The target was the HicB-like antitoxin of a bacterial toxin-antitoxin system from Paracoccaceae.

Target sequence: MEYIYSVLIDKNSGSWTARCPAMEEFGARTGGETKEEALTHLHGILLMILLDLEEKELAIPTDKMVLNGAKITINTGTE

Starting nanobody, numbered sequentially along the chain: QVQLQESGGGLVQAGGSLTLSCAVSGLTSRLRVLGWFRQAPGKEREFVAAITRRSGSTYYTDSVKGRFTISRDNAKNTVFLQMNSLKPEDTAVYYCAAYSNGRYDFGEPSPSKMYWGQGTQVTVSS

The two are predicted to dock like this:
Amino acid sequence: MEYIYSVLIDKNSGSWTARCPAMEEFGARTGGETKEEALTHLHGILLMILLDLEEKELAIPTDKMVLNGAKITINTGTE
Amino acid sequence: QVQLQESGGGLVQAGGSLTLSCAVSGLTSRLRVLGWFRQAPGKEREFVAAITRRSGSTYYTDSVKGRFTISRDNAKNTVFLQMNSLKPEDTAVYYCAAYSNGRYDFGEPSPSKMYWGQGTQVTVSS
């Protein structure tokens, strides 16, 4: 199953924070020393969240579109 | 508190095999998905494989499909990664990872959480 979410990336005090507003209640927030590291970590976290939601057959949140955000694509490999 | 301890890393020739183990301890009833990530020198940490708690469904990144197998032993709270047909590009630090749903945290308002092990080095020589 392929999912596309908006993400926000911010630099605060020399470190980078990446978060996915649609999935923040499930822990879709992480950091890194670089923008790329934070995004890579967030991709992994989103994948783990989506695998859990798919297994439980829970409603999967739709994207919360944001200004100045990037898009991230997650493929769970289902269907 | 959840603790993850990897073992089984080492030096192996290309084409060889290794089995990584991850011992999982602490409040393990909250863990929903267990998996492995890896980080090669100079690269970002990437997803390798995952196994879900309820159904035991498995998921793999494309570059390891057919070569790696993730499994778990519920009696021992242990997750394994069987790595066959190893290539030099598999050289990395391998991290055990776990995802929990924070809604089961007693007495603490906490978000859902990722837990990481300390990592174990795998080196594949040509």

All structures and binding outcomes here were predicted by computation, and none was measured.

## Step 1: Y59K

The binder edit Y59K, in CDR2, improved predicted binding. The tyrosine had rested against target L51, T76 and T78. Lysine kept L51 and T76, reached L47 and formed a hydrogen bond to the target backbone at N75. Its long, flexible chain probably suited a site with leucines to lie along and backbone oxygen at the far end. This design became the reference, the best so far and the base for further edits.

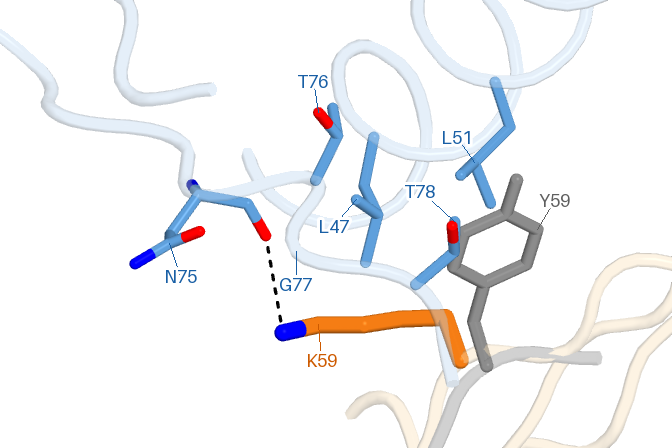
Y59K near target L47, L51 and N75 to T78, with the old side chain gray, the new one orange and target residues blue. Throughout, dashed lines are the polar contacts of just the one model drawn; a bond that most other predictions lack is treated as absent in the text.

## Step 2: G35Y and N101M

Pairing G35Y in CDR1 with N101M in CDR3 was predicted to weaken binding sharply. Binder G35 had only grazed target M48, as N101 had D52, and the variant gave no reliable complex. A ring in place of glycine may have crowded M48, but the edits could not be judged separately. Neither was kept.

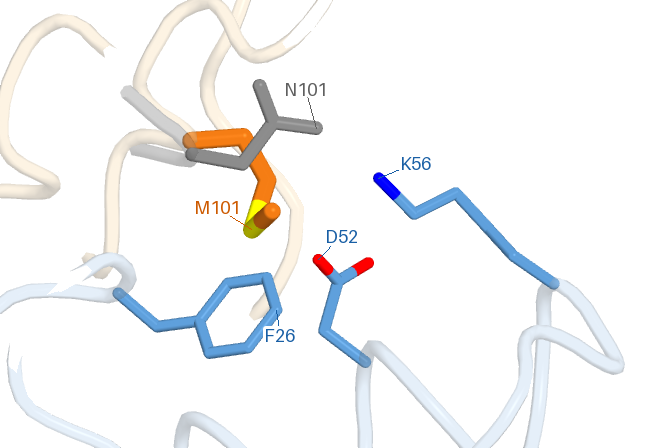
N101M overlaid on the reference pose, with target F26, D52 and K56.

## Step 3: R54P

With R54P in CDR2, predicted binding was essentially unchanged. The arginine had contacted target E55 and hydrogen-bonded to it through the binder backbone. Proline, which has no backbone NH, lost the bond but kept the contact, suggesting that the bond contributed little here. The reference retained R54.

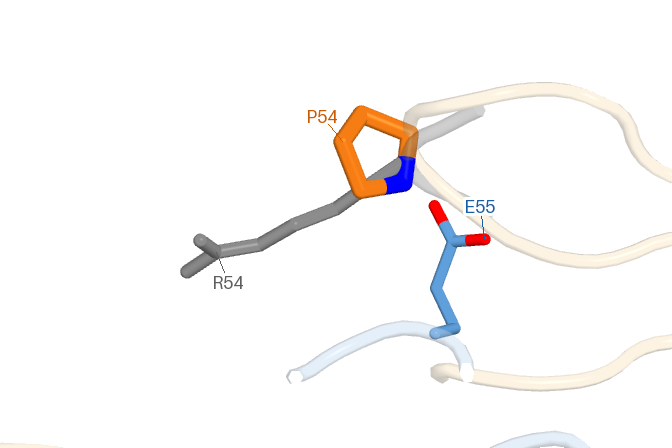
R54P beside target E55.

## Step 4: V33L, Y99V and M114V

Predicted binding fell steeply with V33L, Y99V and M114V together, and no dependable pose emerged. In CDR1, binder V33 had touched target M48, L51 and D52. In CDR3, Y99 had lain against M48, I49 and D52 while hydrogen-bonding to the F26 backbone, and M114 had covered I45 and M48. Shortening both CDR3 side chains plausibly uncovered this largely hydrophobic helix face, though leucine may also have fitted poorly. The edits were discarded.

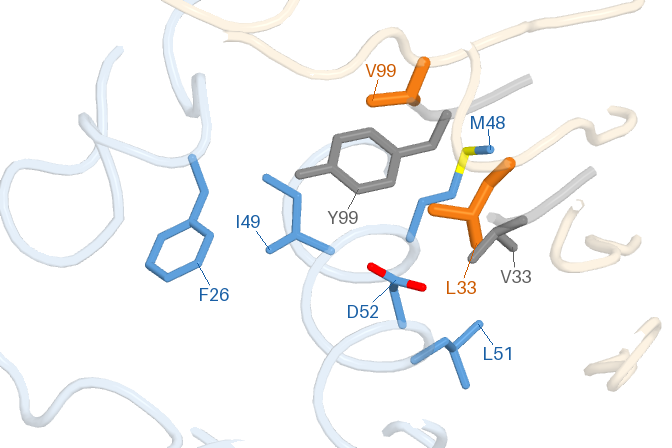
V33L and Y99V with target F26, M48, I49, L51 and D52.

## Step 5: S110G and P111R

The CDR3 edits S110G and P111R were predicted to strengthen binding. Neither position touched the target consistently, before or after. Elsewhere, binder Y99 and N101 gained contact with target F26, and S112 formed a hydrogen bond to the E25 backbone. Adding glycine and removing proline may have freed the loop to settle there. Both edits entered the reference.

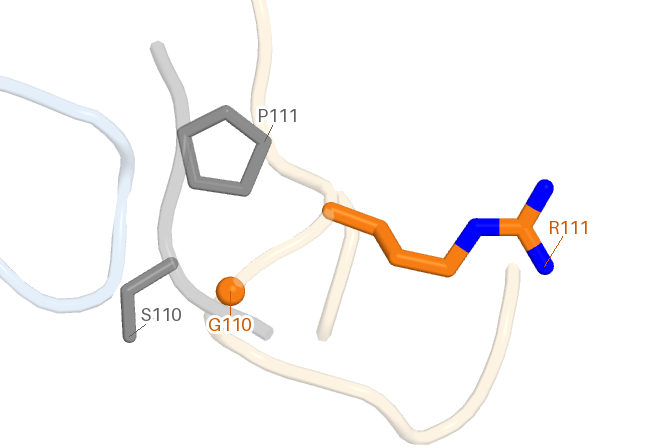
S110G and P111R, with the old binder overlaid on the new pose and no target residue near enough to draw.

## Step 6: A98V and M114Y

Combining A98V and M114Y in CDR3 reduced predicted binding. Position 98 only brushed target M48 with either side chain. Tyrosine at 114 kept I45, reached G27 and I49 and hydrogen-bonded to the F26 backbone, but gave up M48. Binder Y99 also lost its packing against F26, and S112 its bond to E25. The rigid ring may have disturbed its neighbors more than its new contacts repaid. The reference stood.

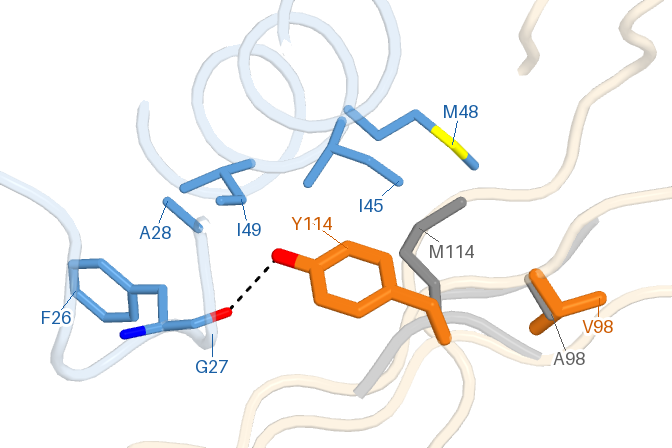
A98V and M114Y with target F26, G27, I45, M48 and I49.

## Step 7: K59Y and Y104D

K59Y with Y104D brought a large reduction in predicted binding. The restored tyrosine at 59 touched only target L51, losing L47, T76 and the bond to N75. In CDR3, Y104 had lain against target F26, L53 and L58, whereas aspartate made no lasting contact. A short, charged side chain was probably a poor partner for that hydrophobic patch, although step 1 suggested that the reversal at 59 shared the cost. Both edits were dropped.

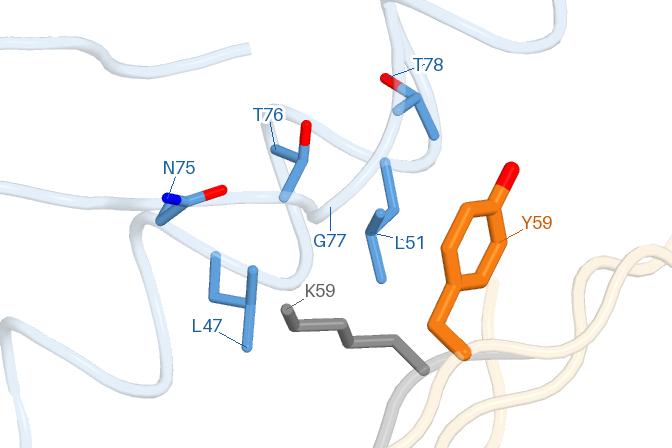
K59Y with target L47, L51 and N75 to T78.

## Step 8: G56H and K59I

The CDR2 pair G56H and K59I left predicted binding about level. Binder G56 had skimmed target E55, and histidine found no steady partner. Isoleucine at 59 held L47 and T76 but lost L51 and the bond to N75, while binder Y104 gained contact with target K56. Aliphatic packing may therefore have supplied much of the value of position 59. The reference kept G56 and K59.

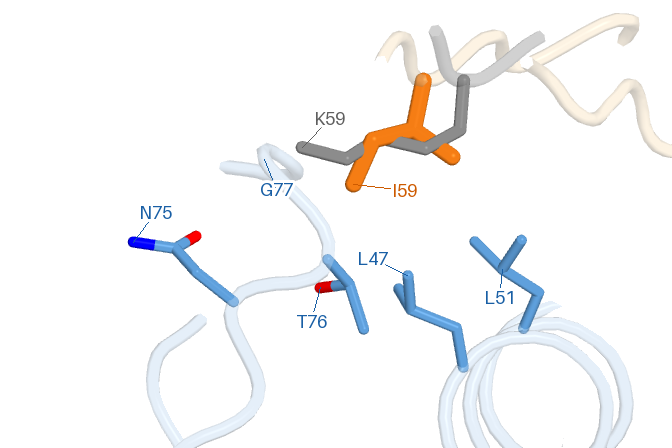
K59I with target L47, L51, N75, T76 and G77.

## Step 9: S57V

S57V in CDR2 made no clear difference to predicted binding. A faint contact with target E55 gave way to an equally faint one with T78, and nearby rearrangements included binder R32 leaving target D52 and K56. At this edge of the interface, valine apparently had little surface to bury. It was not adopted.

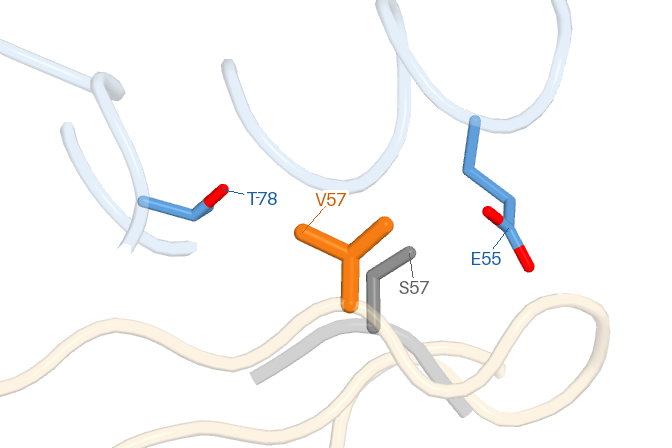
S57V with target E55 and T78.

## Step 10: T52R

Predicted binding improved with T52R in CDR2. Threonine had touched target L51 and hydrogen-bonded to E55. Arginine still lay against E55 but extended to a salt bridge with E54, its length and positive charge seemingly well matched to this acidic stretch of helix. Binder R30 also gained a backbone hydrogen bond to target K56, and framework W116 met I45. R52 joined the reference.

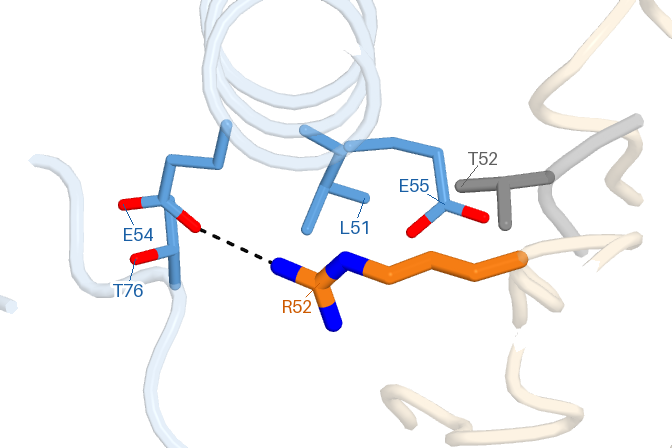
T52R with target L51, E54, E55 and T76.

## Step 11: G35L, K59M and Y99N

Together, G35L, K59M and Y99N were predicted to weaken binding greatly, and the complex could not be modelled with confidence. Leucine added bulk where binder G35 sat near target M48. Methionine could not reproduce the hydrogen bonds K59 now made to the backbone of target N75 and G77, and asparagine lacked the ring that Y99 had set against F26, I49 and D52. Any of these could have mattered, and none was retained.

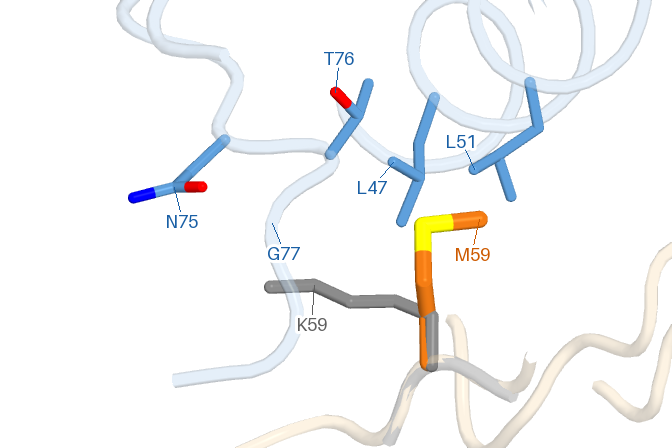
K59M overlaid on the reference pose, with target L47, L51, N75, T76 and G77.

## Step 12: G35S, R54K and Y99Q

The set G35S, R54K and Y99Q cut predicted binding severely, leaving no trustworthy pose. Lysine preserved the charge at 54, and the backbone bond from there to target E55 had seemed dispensable in step 3. Suspicion therefore fell on even a small side chain at 35, near target M48, or on the loss of aromatic packing against F26 and I49 at 99. The reference was unaltered.

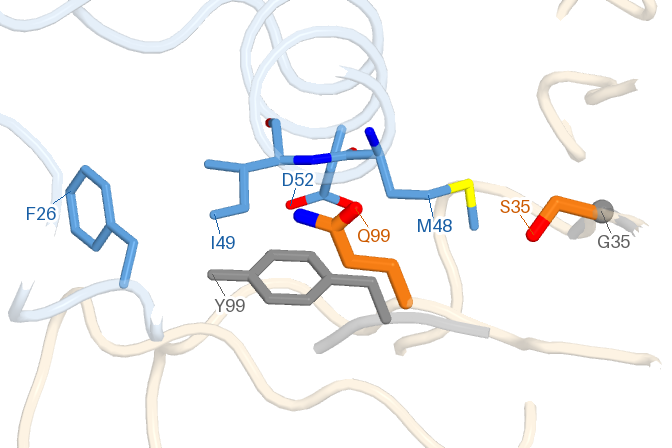
G35S and Y99Q overlaid on the reference pose, with target F26, M48, I49 and D52.

## Step 13: G35I, R52Y and S55H

Predicted binding was greatly reduced by G35I, R52Y and S55H. The variant had no well-defined placement on the target. Tyrosine at 52 could not form the salt bridge to target E54, while isoleucine and histidine enlarged positions that had only just reached M48 and E55, respectively. Lost charge pairing and crowding were both plausible causes. The edits were set aside.

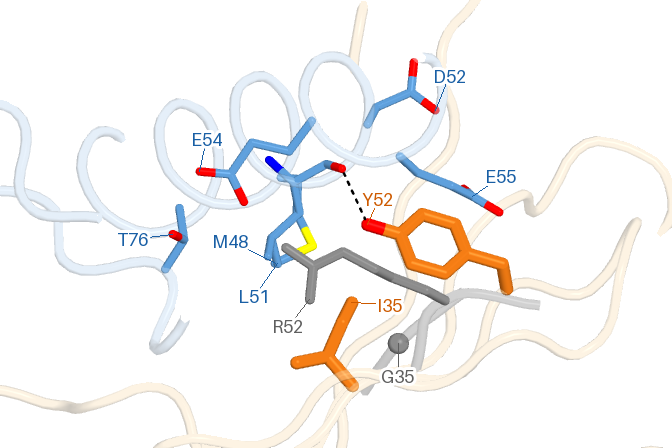
R52Y and G35I with target M48, L51, D52, E54 and E55.

## Step 14: R30K, V33E and Y99W

R30K, V33E and Y99W produced a steep drop in predicted binding, with no credible complex. Binder R30 had bonded to target K56 through backbone, which lysine could in principle preserve. Glutamate at 33, however, put a negative charge where valine had met target M48, L51 and the acidic D52. Tryptophan at 99 was larger than tyrosine and lacked its hydroxyl, so it may have disrupted the fit at F26. None went forward.

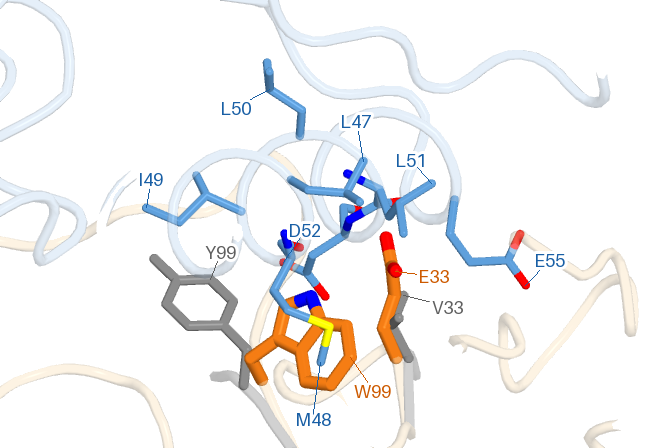
V33E and Y99W overlaid on the reference pose, with target M48, I49, L51, D52 and E55.

## Step 15: R52H and A97F

Introducing R52H and A97F was predicted to weaken binding by a wide margin, and the pose became uncertain. Histidine, shorter than arginine and mostly neutral, was unlikely to keep the salt bridge to target E54. Binder A97, at the base of CDR3, had scarcely reached target M48, and phenylalanine there may have strained the nanobody itself. The reference kept both residues.

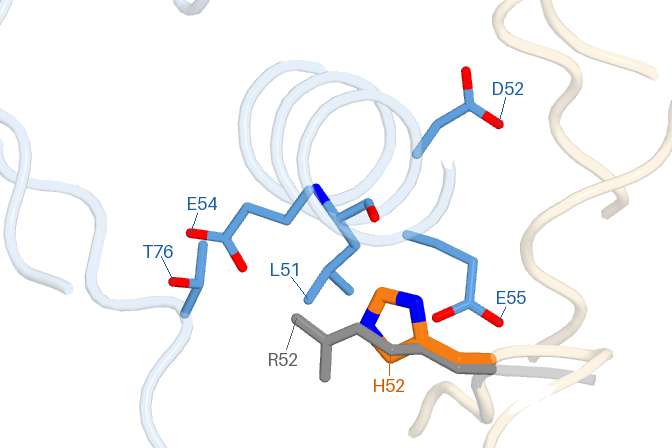
R52H overlaid on the reference pose, with target L51, D52, E54, E55 and T76.

## Step 16: V33I, S55T and Y104H

V33I, S55T and Y104H jointly improved predicted binding. Isoleucine kept valine's contacts with target M48, L51 and D52 and added E55. Position 55 lost its marginal touch on target E55, and histidine at 104 kept L58 while exchanging F26 and L53 for K56. Binder R54 also traded its backbone bond to E55 for a salt bridge. Fuller packing along the helix and better charge pairing may have helped, but no single edit could be credited. All three entered the reference.

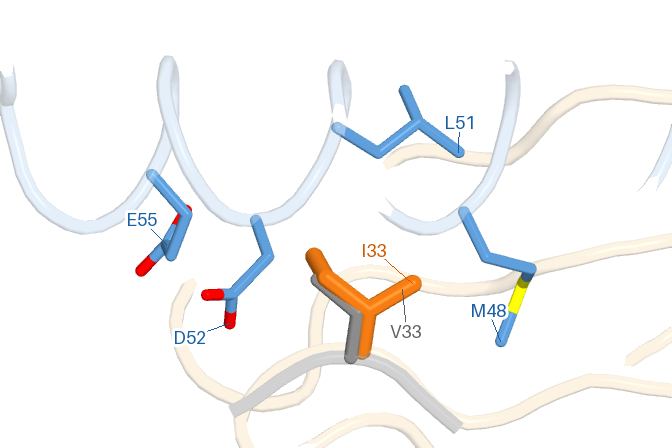
V33I with target M48, L51, D52 and E55.

## Step 17: T58A

Predicted binding held steady with T58A in CDR2. Threonine had lightly touched target T78, and alanine brushed T78 and E79. The side chain evidently contributed little against this loop, and the reference kept T58.

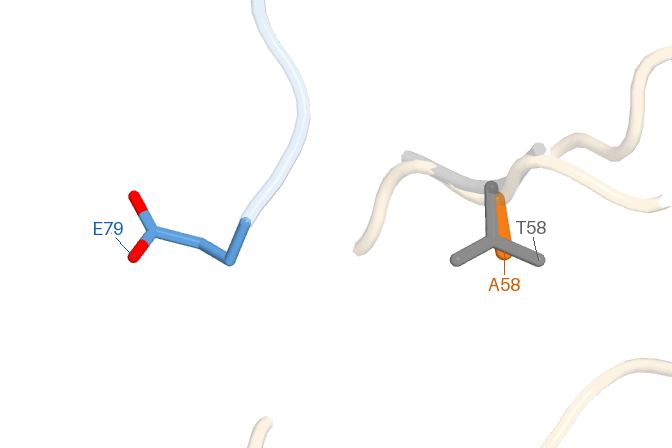
T58A beside target E79.

## Step 18: R52T

The reversal R52T reduced predicted binding substantially. Threonine regained its hydrogen bond to target E55 but gave up the salt bridge to E54. In CDR1, binder R30 lost its bond to target K56, and R32 and I33 left E55. A new salt bridge from R32 to target D52 did not compensate. Like step 10, this isolated edit suggested that arginine both paired with E54 and helped position CDR1. R52 stayed.

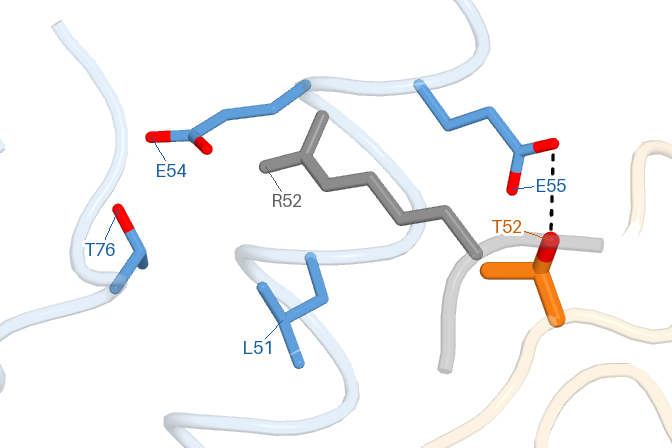
R52T with target L51, E54, E55 and T76.

## Step 19: R52T, S57N and R103Y

With R52T, S57N and R103Y, predicted binding was much weaker. Position 52 again exchanged the salt bridge to target E54 for a hydrogen bond to E55, and asparagine at 57 lost a slight contact with T78. In CDR3, Y103 lay against target F26 in place of arginine's salt bridge to E25. Because R52T alone had been so costly, the effect of the other edits remained unclear. The reference was retained.

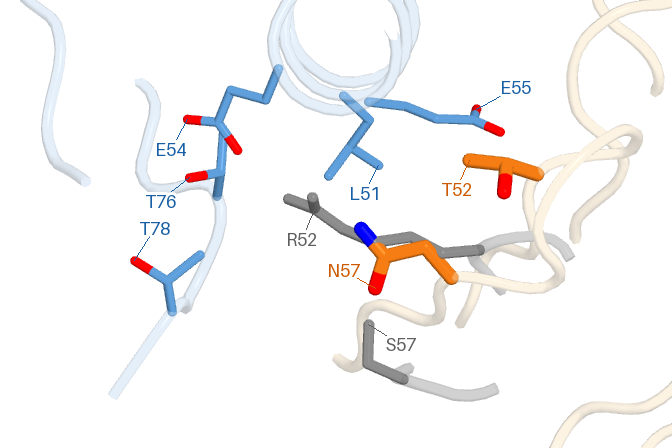
R52T and S57N with target L51, E54, E55, T76 and T78.

## The resulting design

The best design came from step 16 and carried V33I, T52R, S55T, Y59K, Y104H, S110G and P111R. Its interface was modelled with confidence, and its predicted binding was far better than that of the start.

Final sequence: QVQLQESGGGLVQAGGSLTLSCAVSGLTSRLRILGWFRQAPGKEREFVAAIRRRTGSTKYTDSVKGRFTISRDNAKNTVFLQMNSLKPEDTAVYYCAAYSNGRHDFGEPGRSKMYWGQGTQVTVSS

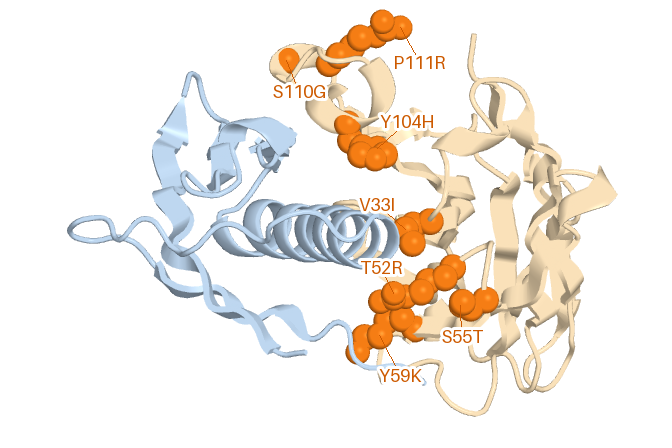
The final complex, with the target pale blue, the binder pale orange and the changed side chains as orange spheres.

## What the predictions favored

The predictions favored hydrophobic cover for the target helix face around I45, L47, M48, I49 and L51, supplied by binder I33, Y99 and M114 and framework F37, F47 and W116. Y99 also tied this face to target F26.

Around that core, they favored long, basic side chains. The best support was for R52, opposite target E54, and K59, which lay along L47 and bonded to the backbone at N75 and G77. Binder R54 and R103 paired with target E55 and E25, although R54 had been replaceable earlier. Glycine and arginine at binder 110 and 111 appeared to help indirectly, while the edits at 57 and 58 made little difference alone.

The clearest thing to avoid was giving up R52. Every variant replacing binder G35, Y99 or M114 also had reduced predicted binding, as did those with acidic residues at 33 or 104 or a ring at 97. Those edits always came with others, so they remained cautions rather than isolated effects.